Student: The target is a Caudovirales tail fiber assembly protein from Morganellaceae: MPPIGKILSSGEDGLPCWEDPPPPTKEELISIAEIQRKQFISLANKEITPLADAVELDIATDEETLLFKEWKKYRVMLNRVDTSKAPGIDWPIQPLS

The starting design is a 63-residue minibinder: SIKEILEKALKRTIKAALIIYKRIEELKKQGKDKGSDEFYNNLLTYLKLWLAIQALKKLIKEQ

Here is the predicted structure of the unmutated complex.
């Protein structure tokens, strides 16, 4: 597709000669989504670990028990996300901590 | 004017996006387009800048 806009520079190798930067590719958007999901899962794991310990030891507060279940549900939903649909991903809502 | 402020911001944002685009292309040539924090951070930055450019263009058109 021809570029839209003005030429910004002399047209050096690998650099656009126009002012309008190209959109990210589908592959690049999928890569971002995959890393985002990995980061969300990592956060969920960190939140779950101490809550699971408290529940297992029967010393969890009611709030901690609720958060434990909410974070596990969040992690389940994250693992089900189809990143190939980027950028139109409906991310599950992160629990409040 | 508001239009002049937006046009100045658009110019700066485009310049920043092209710098990041160039860095991304350099990283691809080096084979660092997988598993690299630098590649991911640049790619995420590019997406944000590109989205900001689209938003600024829309606002300028509405002036």
């Amino acid at each position: 597709m021809p570029p839209i806009g003005k030429i910004l520079s002399s047209g050096e190798d690998g650099l656009p000669c126009w002012e309008d930067p190209p959109p990210p590719t589908k592959e690049e958007l999928i890569s971002i989504a995959e890393i985002q999901r990995k980061q969300f899962i990592s956060l969920a794991n960190k939140e779950i670990t101490p809550l699971a310990d408290a529940v297992e030891l029967d010393i969890a507060t009611d709030e901690e028990t609720l958060l434990f279940k909410e974070w596990k549900k969040y992690r389940v939903m994250l693992n089900r996300v189809d990143t190939s649909k980027a950028p139109g991903i409906d991310w599950p809502i992160q629990p409040l901590s | 004017s508001i239009k002049e402020i937006l046009e100045k911001a658009l110019k700066r944002t485009i310049k920043a996006a092209l710098i990041i685009y160039k860095r991304i292309e350099e990283l691809k040539k080096q084979g660092k387009d997988k598993g690299s924090d630098e590649f991911y951070n640049n790619l995420l930055t590019y997406l944000k800048l590109w989205l900001a450019i689209q938003a600024l263009k829309k606002l300028i058109k509405e002036q």

Where do they meet?

Tutor: Every structure and binding outcome here comes from computation rather than measurement. The target offers a proline-rich loop, D20 to P24, followed by a helix bearing E28, I32 and I35. Two binder helices lie against them. Binder residues including Y21, Y46 and W50 meet the prolines, while Y40, L43 and L47 rest on the target helix. Binder K28 and K57 form salt bridges with target E28 and D20, respectively.

Student: What does the first trial, I24->F on the binder's first helix, do?

Tutor: It is predicted to be harmful. Binder I24 only grazes target E28, and with phenylalanine the binder cannot be placed reliably. The ring may be too bulky, though the contacts don't establish that.

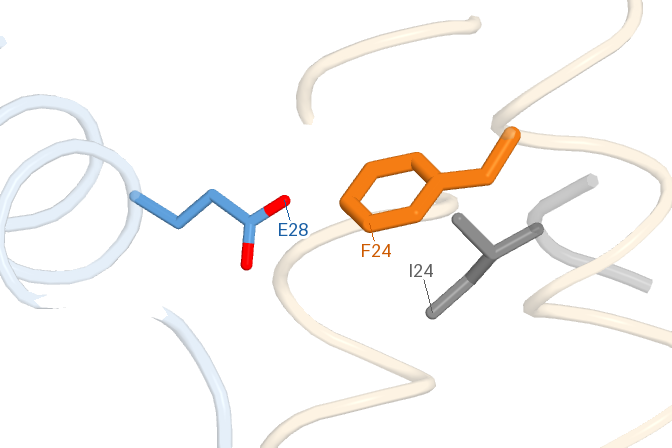
I24->F near target E28, with the old side chain gray, the new one orange and target residues blue. Here and below, any dashes link polar atoms that lie close in one sampled model; only those that persist from model to model count as bonds in the text.

Student: And L43->V, on the second helix?

Tutor: Expected affinity is about the same. Valine still lies against target E28 and I32, so a slightly shorter hydrophobic side chain seems sufficient. The start remains the running best, since ties aren't carried forward.

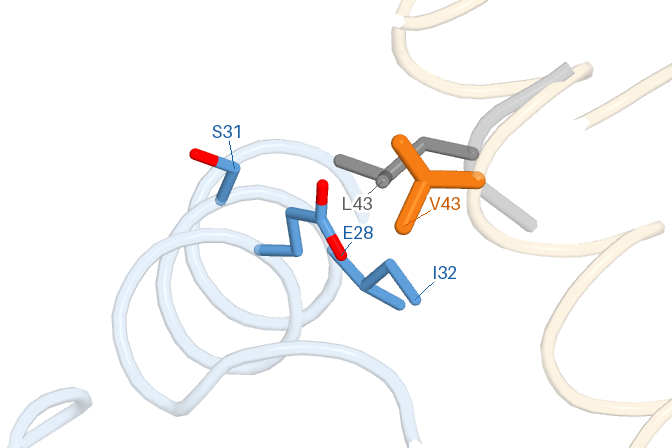
L43->V beside target E28, S31 and I32.

Student: What about L44->K?

Tutor: The swap is predicted to be harmless. The binder shifts, but either side chain only brushes target I32, which may leave room for a charge.

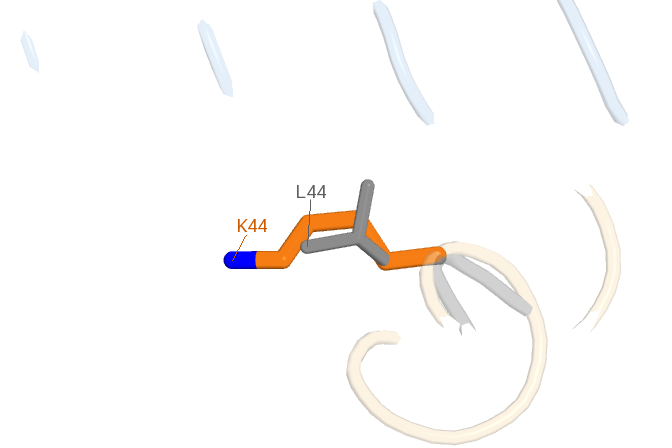
L44->K, with the old binder laid onto the new pose.

Student: How does K28->L fare?

Tutor: That design is less likely to bind, by the model. The salt bridge to target E28 disappears, leucine finds no lasting partner, and the binder moves. The positive charge probably helps position it.

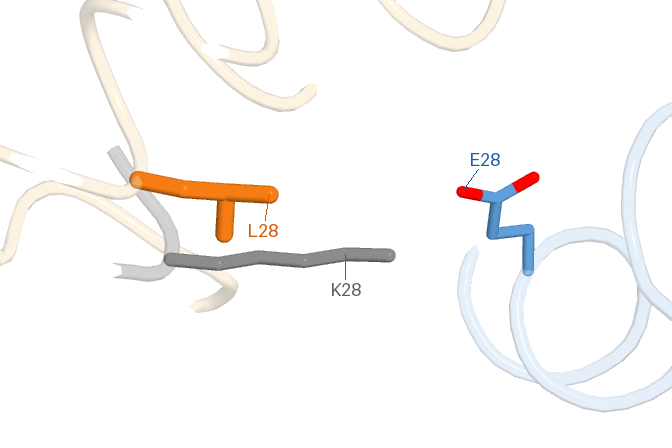
K28->L near target E28.

Student: And K22->I?

Tutor: It is computed to be neutral. Binder K22 hardly reaches target L15, and isoleucine holds no contact, so little seems at stake. Binder L18 picks up target W18 without evident benefit.

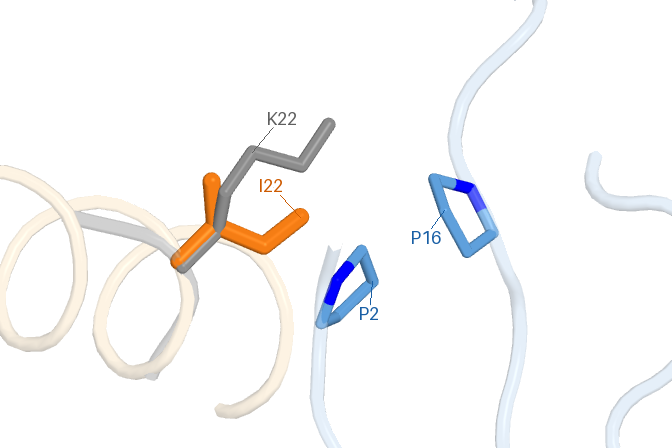
K22->I near target P2 and P16, with the old binder laid onto the new pose.

Student: What happens with Y40->T and L43->R together?

Tutor: They are expected to reduce affinity. Binder Y40 covers target I32 and I35, and binder L43 meets target E28 and I32; after the swaps, no reliable arrangement emerges. Losing hydrophobic cover is a plausible cause, but neither swap can be blamed alone.

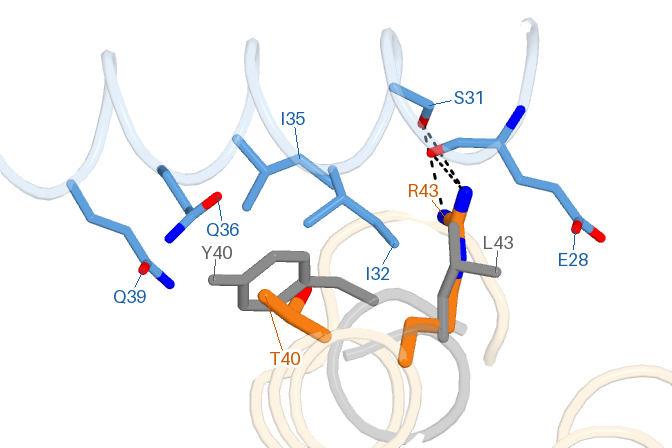
Y40->T and L43->R facing target E28, I32 and I35.

Student: And Y21->F with I24->T?

Tutor: This pair is predicted to be harmless, although the binder repositions. Phenylalanine keeps the contact with target P22, suggesting the hydroxyl is dispensable, and threonine gives up only a faint touch on target E28.

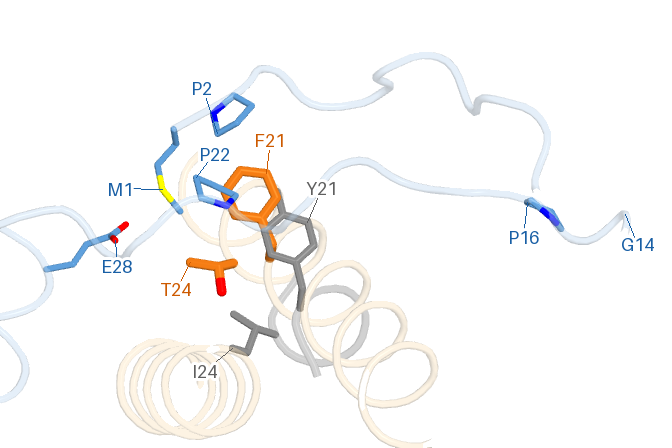
Y21->F and I24->T near target P16, P22 and E28.

Student: What does I14->Q do?

Tutor: By the model, binding is about as likely as before. Packing on target P21 gives way to a hydrogen bond with target D20, while binder W50 loses its bond to the target's P21 backbone. The changes may cancel.

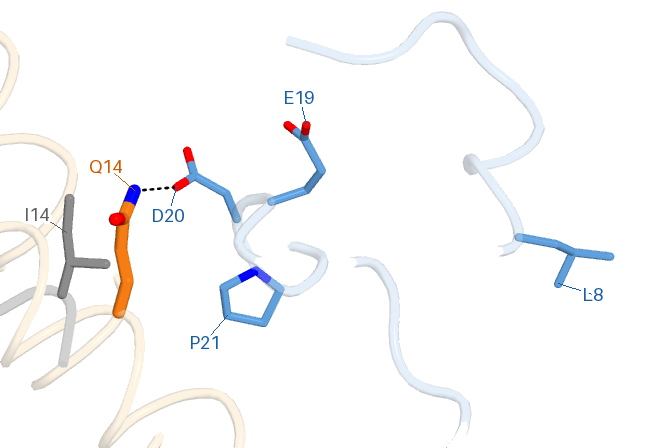
I14->Q beside target E19, D20 and P21.

Student: And I14->M at the same position?

Tutor: It too is computed to be neutral. Methionine lies against target D20 and P21, and binder Y40 trades target I32 for S31. Position 14 appears to accept both polar and nonpolar side chains.

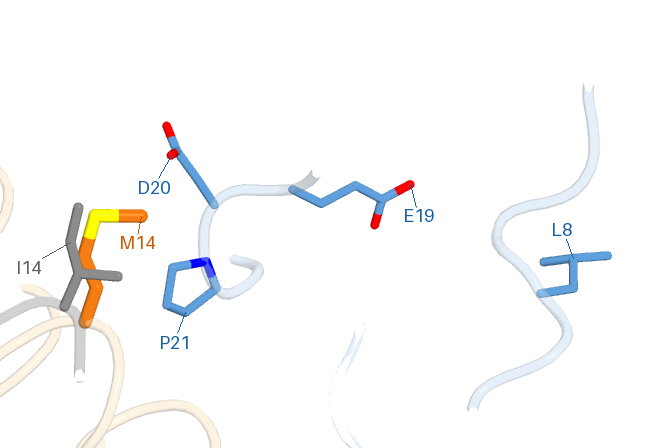
I14->M beside target E19, D20 and P21.

Student: What about Y46->W?

Tutor: It is predicted to be very harmful. Binder Y46 fits against target P21 and P24 and hydrogen-bonds to the backbone of P22. With tryptophan, the binder has no dependable placement, perhaps because the rigid prolines cannot accommodate the larger ring.

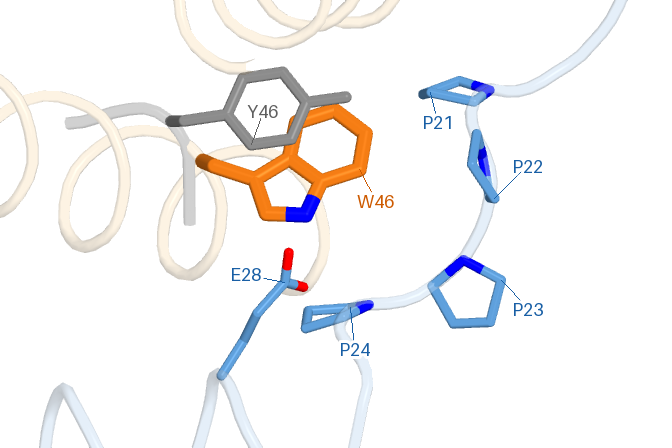
Y46->W at target P21 to P24 and E28.

Student: How does Y40->D turn out?

Tutor: It is computed to be favorable and joins the running best. Aspartate keeps the contact with target I35 but leaves I32. The binder shifts, its L44 reaching target I35 and its K34 forming a salt bridge with target E34. The gain may come from this resettling more than from aspartate itself.

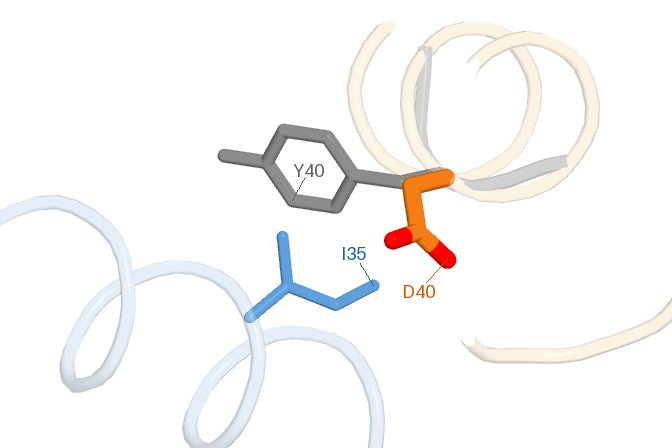
Y40->D near target I35, with the old binder laid onto the new pose.

Student: On that design, what do K28->E and Y46->M do?

Tutor: Together they are computed to be unfavorable. The salt bridge to target E28 goes, and methionine leaves the prolines for that same glutamate. Binder Y21 takes over contacts with target P21 and the P22 backbone, apparently without making up the loss. Either swap could be responsible.

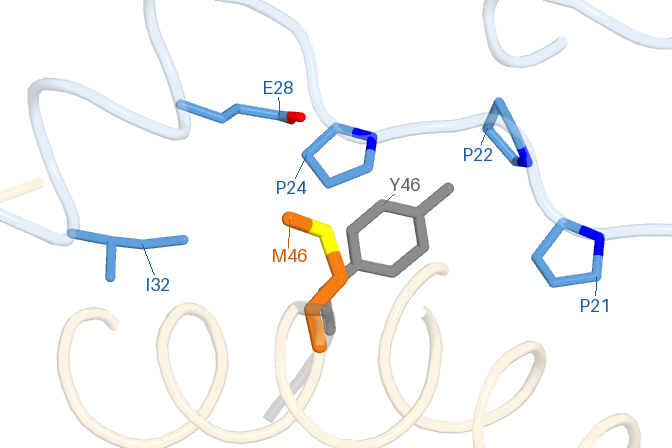
Y46->M near target P21, P22, P24 and E28.

Student: And A17->G with L18->W?

Tutor: The pair is expected to enhance affinity, and both are carried forward. Binder L18 touches target W18 and P21, whereas the new tryptophan spreads across target L15, D20, P21 and P22 and hydrogen-bonds to the backbone of P16 and E19. Glycine nearly lets go of target P21. The broad ring plausibly suits this loop, with glycine perhaps making room, but the trial doesn't separate them.

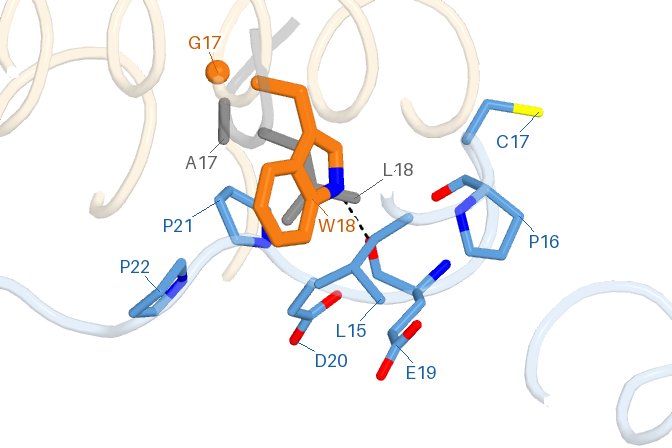
A17->G and L18->W along target L15, P16 and E19 to P22.

Student: What does Y46->F do?

Tutor: It is predicted to be harmless. Phenylalanine stays against target P21 and P24 but loses the hydrogen bond to P22. Considering tryptophan and methionine as well, a ring of this size seems to matter more than the hydroxyl. The running best keeps tyrosine.

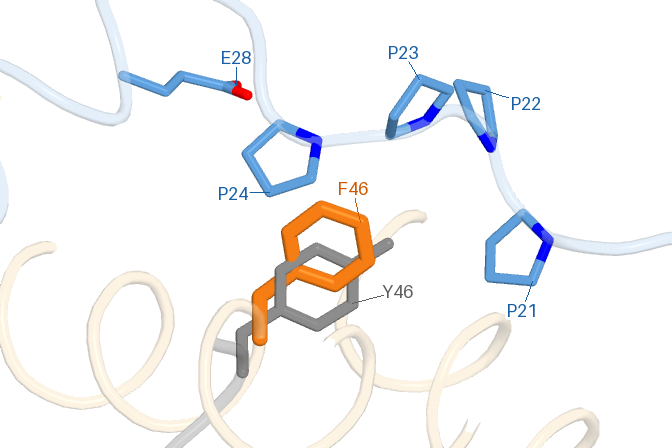
Y46->F at target P21 to P24 and E28.

Student: How about I14->N with W50->I?

Tutor: Predicted affinity hardly moves. Binder I14 now only skims the loop, while asparagine touches target C17 and bonds to its backbone. Isoleucine at 50 keeps target P23 and P24, exchanging P22 for P21. Elsewhere binder K11 meets target W18 and binder K34 loses its salt bridge, so gains may offset losses.

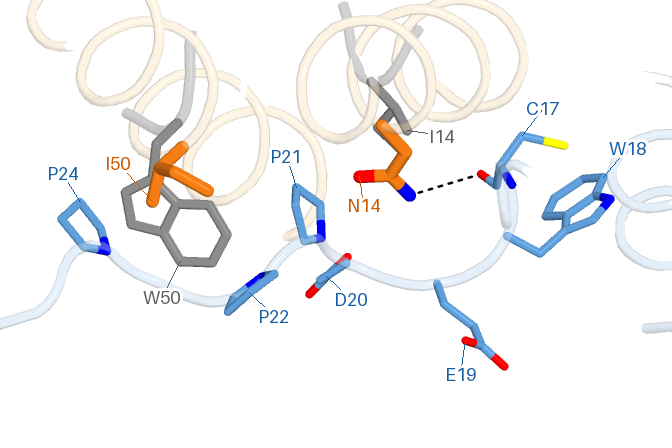
I14->N and W50->I near target C17, P21, P22 and P24.

Student: And Y21->R?

Tutor: By the model, this design is more likely to bind, and it becomes the running best. Arginine retains tyrosine's packing on target P22 and adds a salt bridge to target E28. Its long stem and charged tip seem suited to a spot between a proline and an acid.

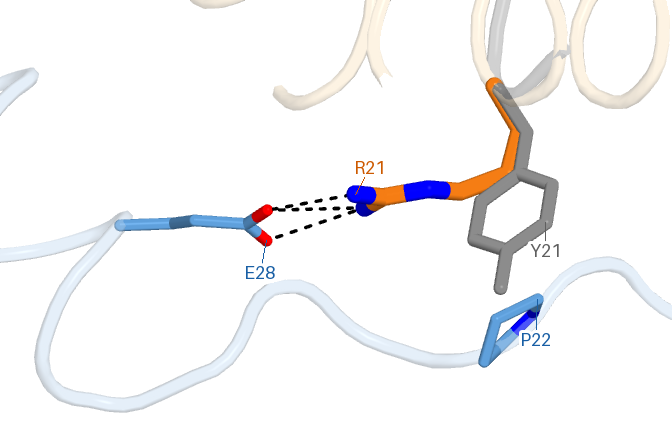
Y21->R near target P22 and E28, with the old binder laid onto the new pose.

Student: What comes of I14->V with L43->A?

Tutor: They are expected to reduce affinity sharply. Valine settles on target P21, and alanine still meets target E28 and I32, but the binder shifts. Its K28 loses the bridge to target E28, its L44 leaves target I35, and its D33 approaches the like-charged target E27. Alanine may be too small to support the earlier arrangement, though its effect isn't isolated.

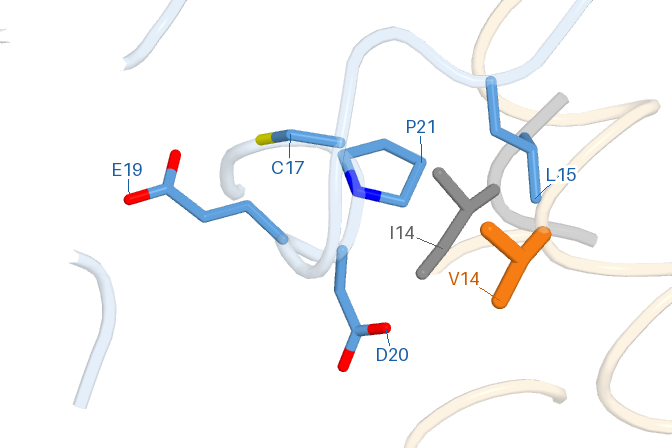
I14->V near target C17, E19, D20 and P21.

Student: And K29->R with K57->H?

Tutor: The computed effect is neutral. Binder position 29 holds no contact either way. Histidine replaces the salt bridge to target D20 with a hydrogen bond and packing, which may be a fair exchange.

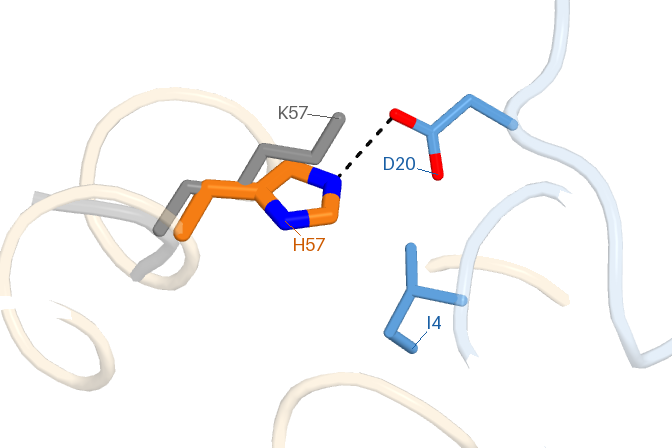
K57->H near target I4 and D20.

Student: What about R23->K?

Tutor: That swap is predicted to be harmless, probably because it preserves the charge and neither side chain steadily engages the target.

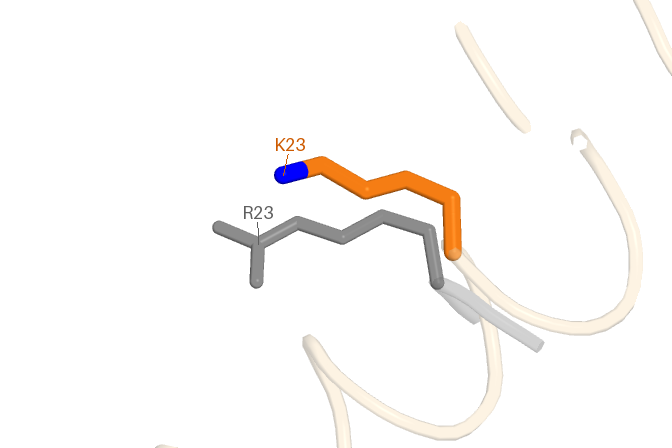
R23->K, with no target residue close enough to draw.

Student: Which design is best overall?

Tutor: The one carrying A17->G, L18->W, Y21->R and Y40->D. It has a confidently predicted interface and, by the model, is far more likely to bind than the start: SIKEILEKALKRTIKAGWIIRKRIEELKKQGKDKGSDEFDNNLLTYLKLWLAIQALKKLIKEQ

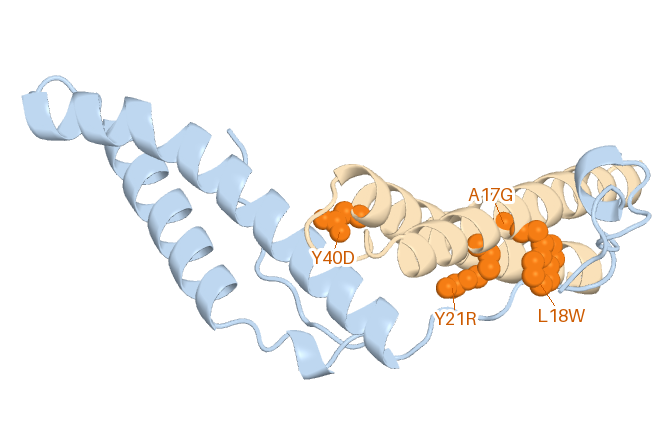
The final complex, with the target pale blue, the binder pale orange and the changed side chains as orange spheres.

Student: So what does this target want from a binder?

Tutor: The predictions favor covering the target's proline loop with a tyrosine or phenylalanine at binder position 46, a hydrophobic side chain at 50, and tryptophan at 18, tried only alongside glycine at 17. They favor positive charges at binder 21 and 28, facing target E28. Against target I32 and I35, they favor leucine or valine at binder 43 and aspartate over tyrosine at 40. Binder L47 and I53 add packing but are never varied, and either lysine or histidine at 57 can meet target D20.

On the binder, the predictions argue against tryptophan at 46, phenylalanine at 24 and removing the positive charge at 28. Alanine or arginine at 43 and methionine at 46 also look risky, though each appears only in a paired swap.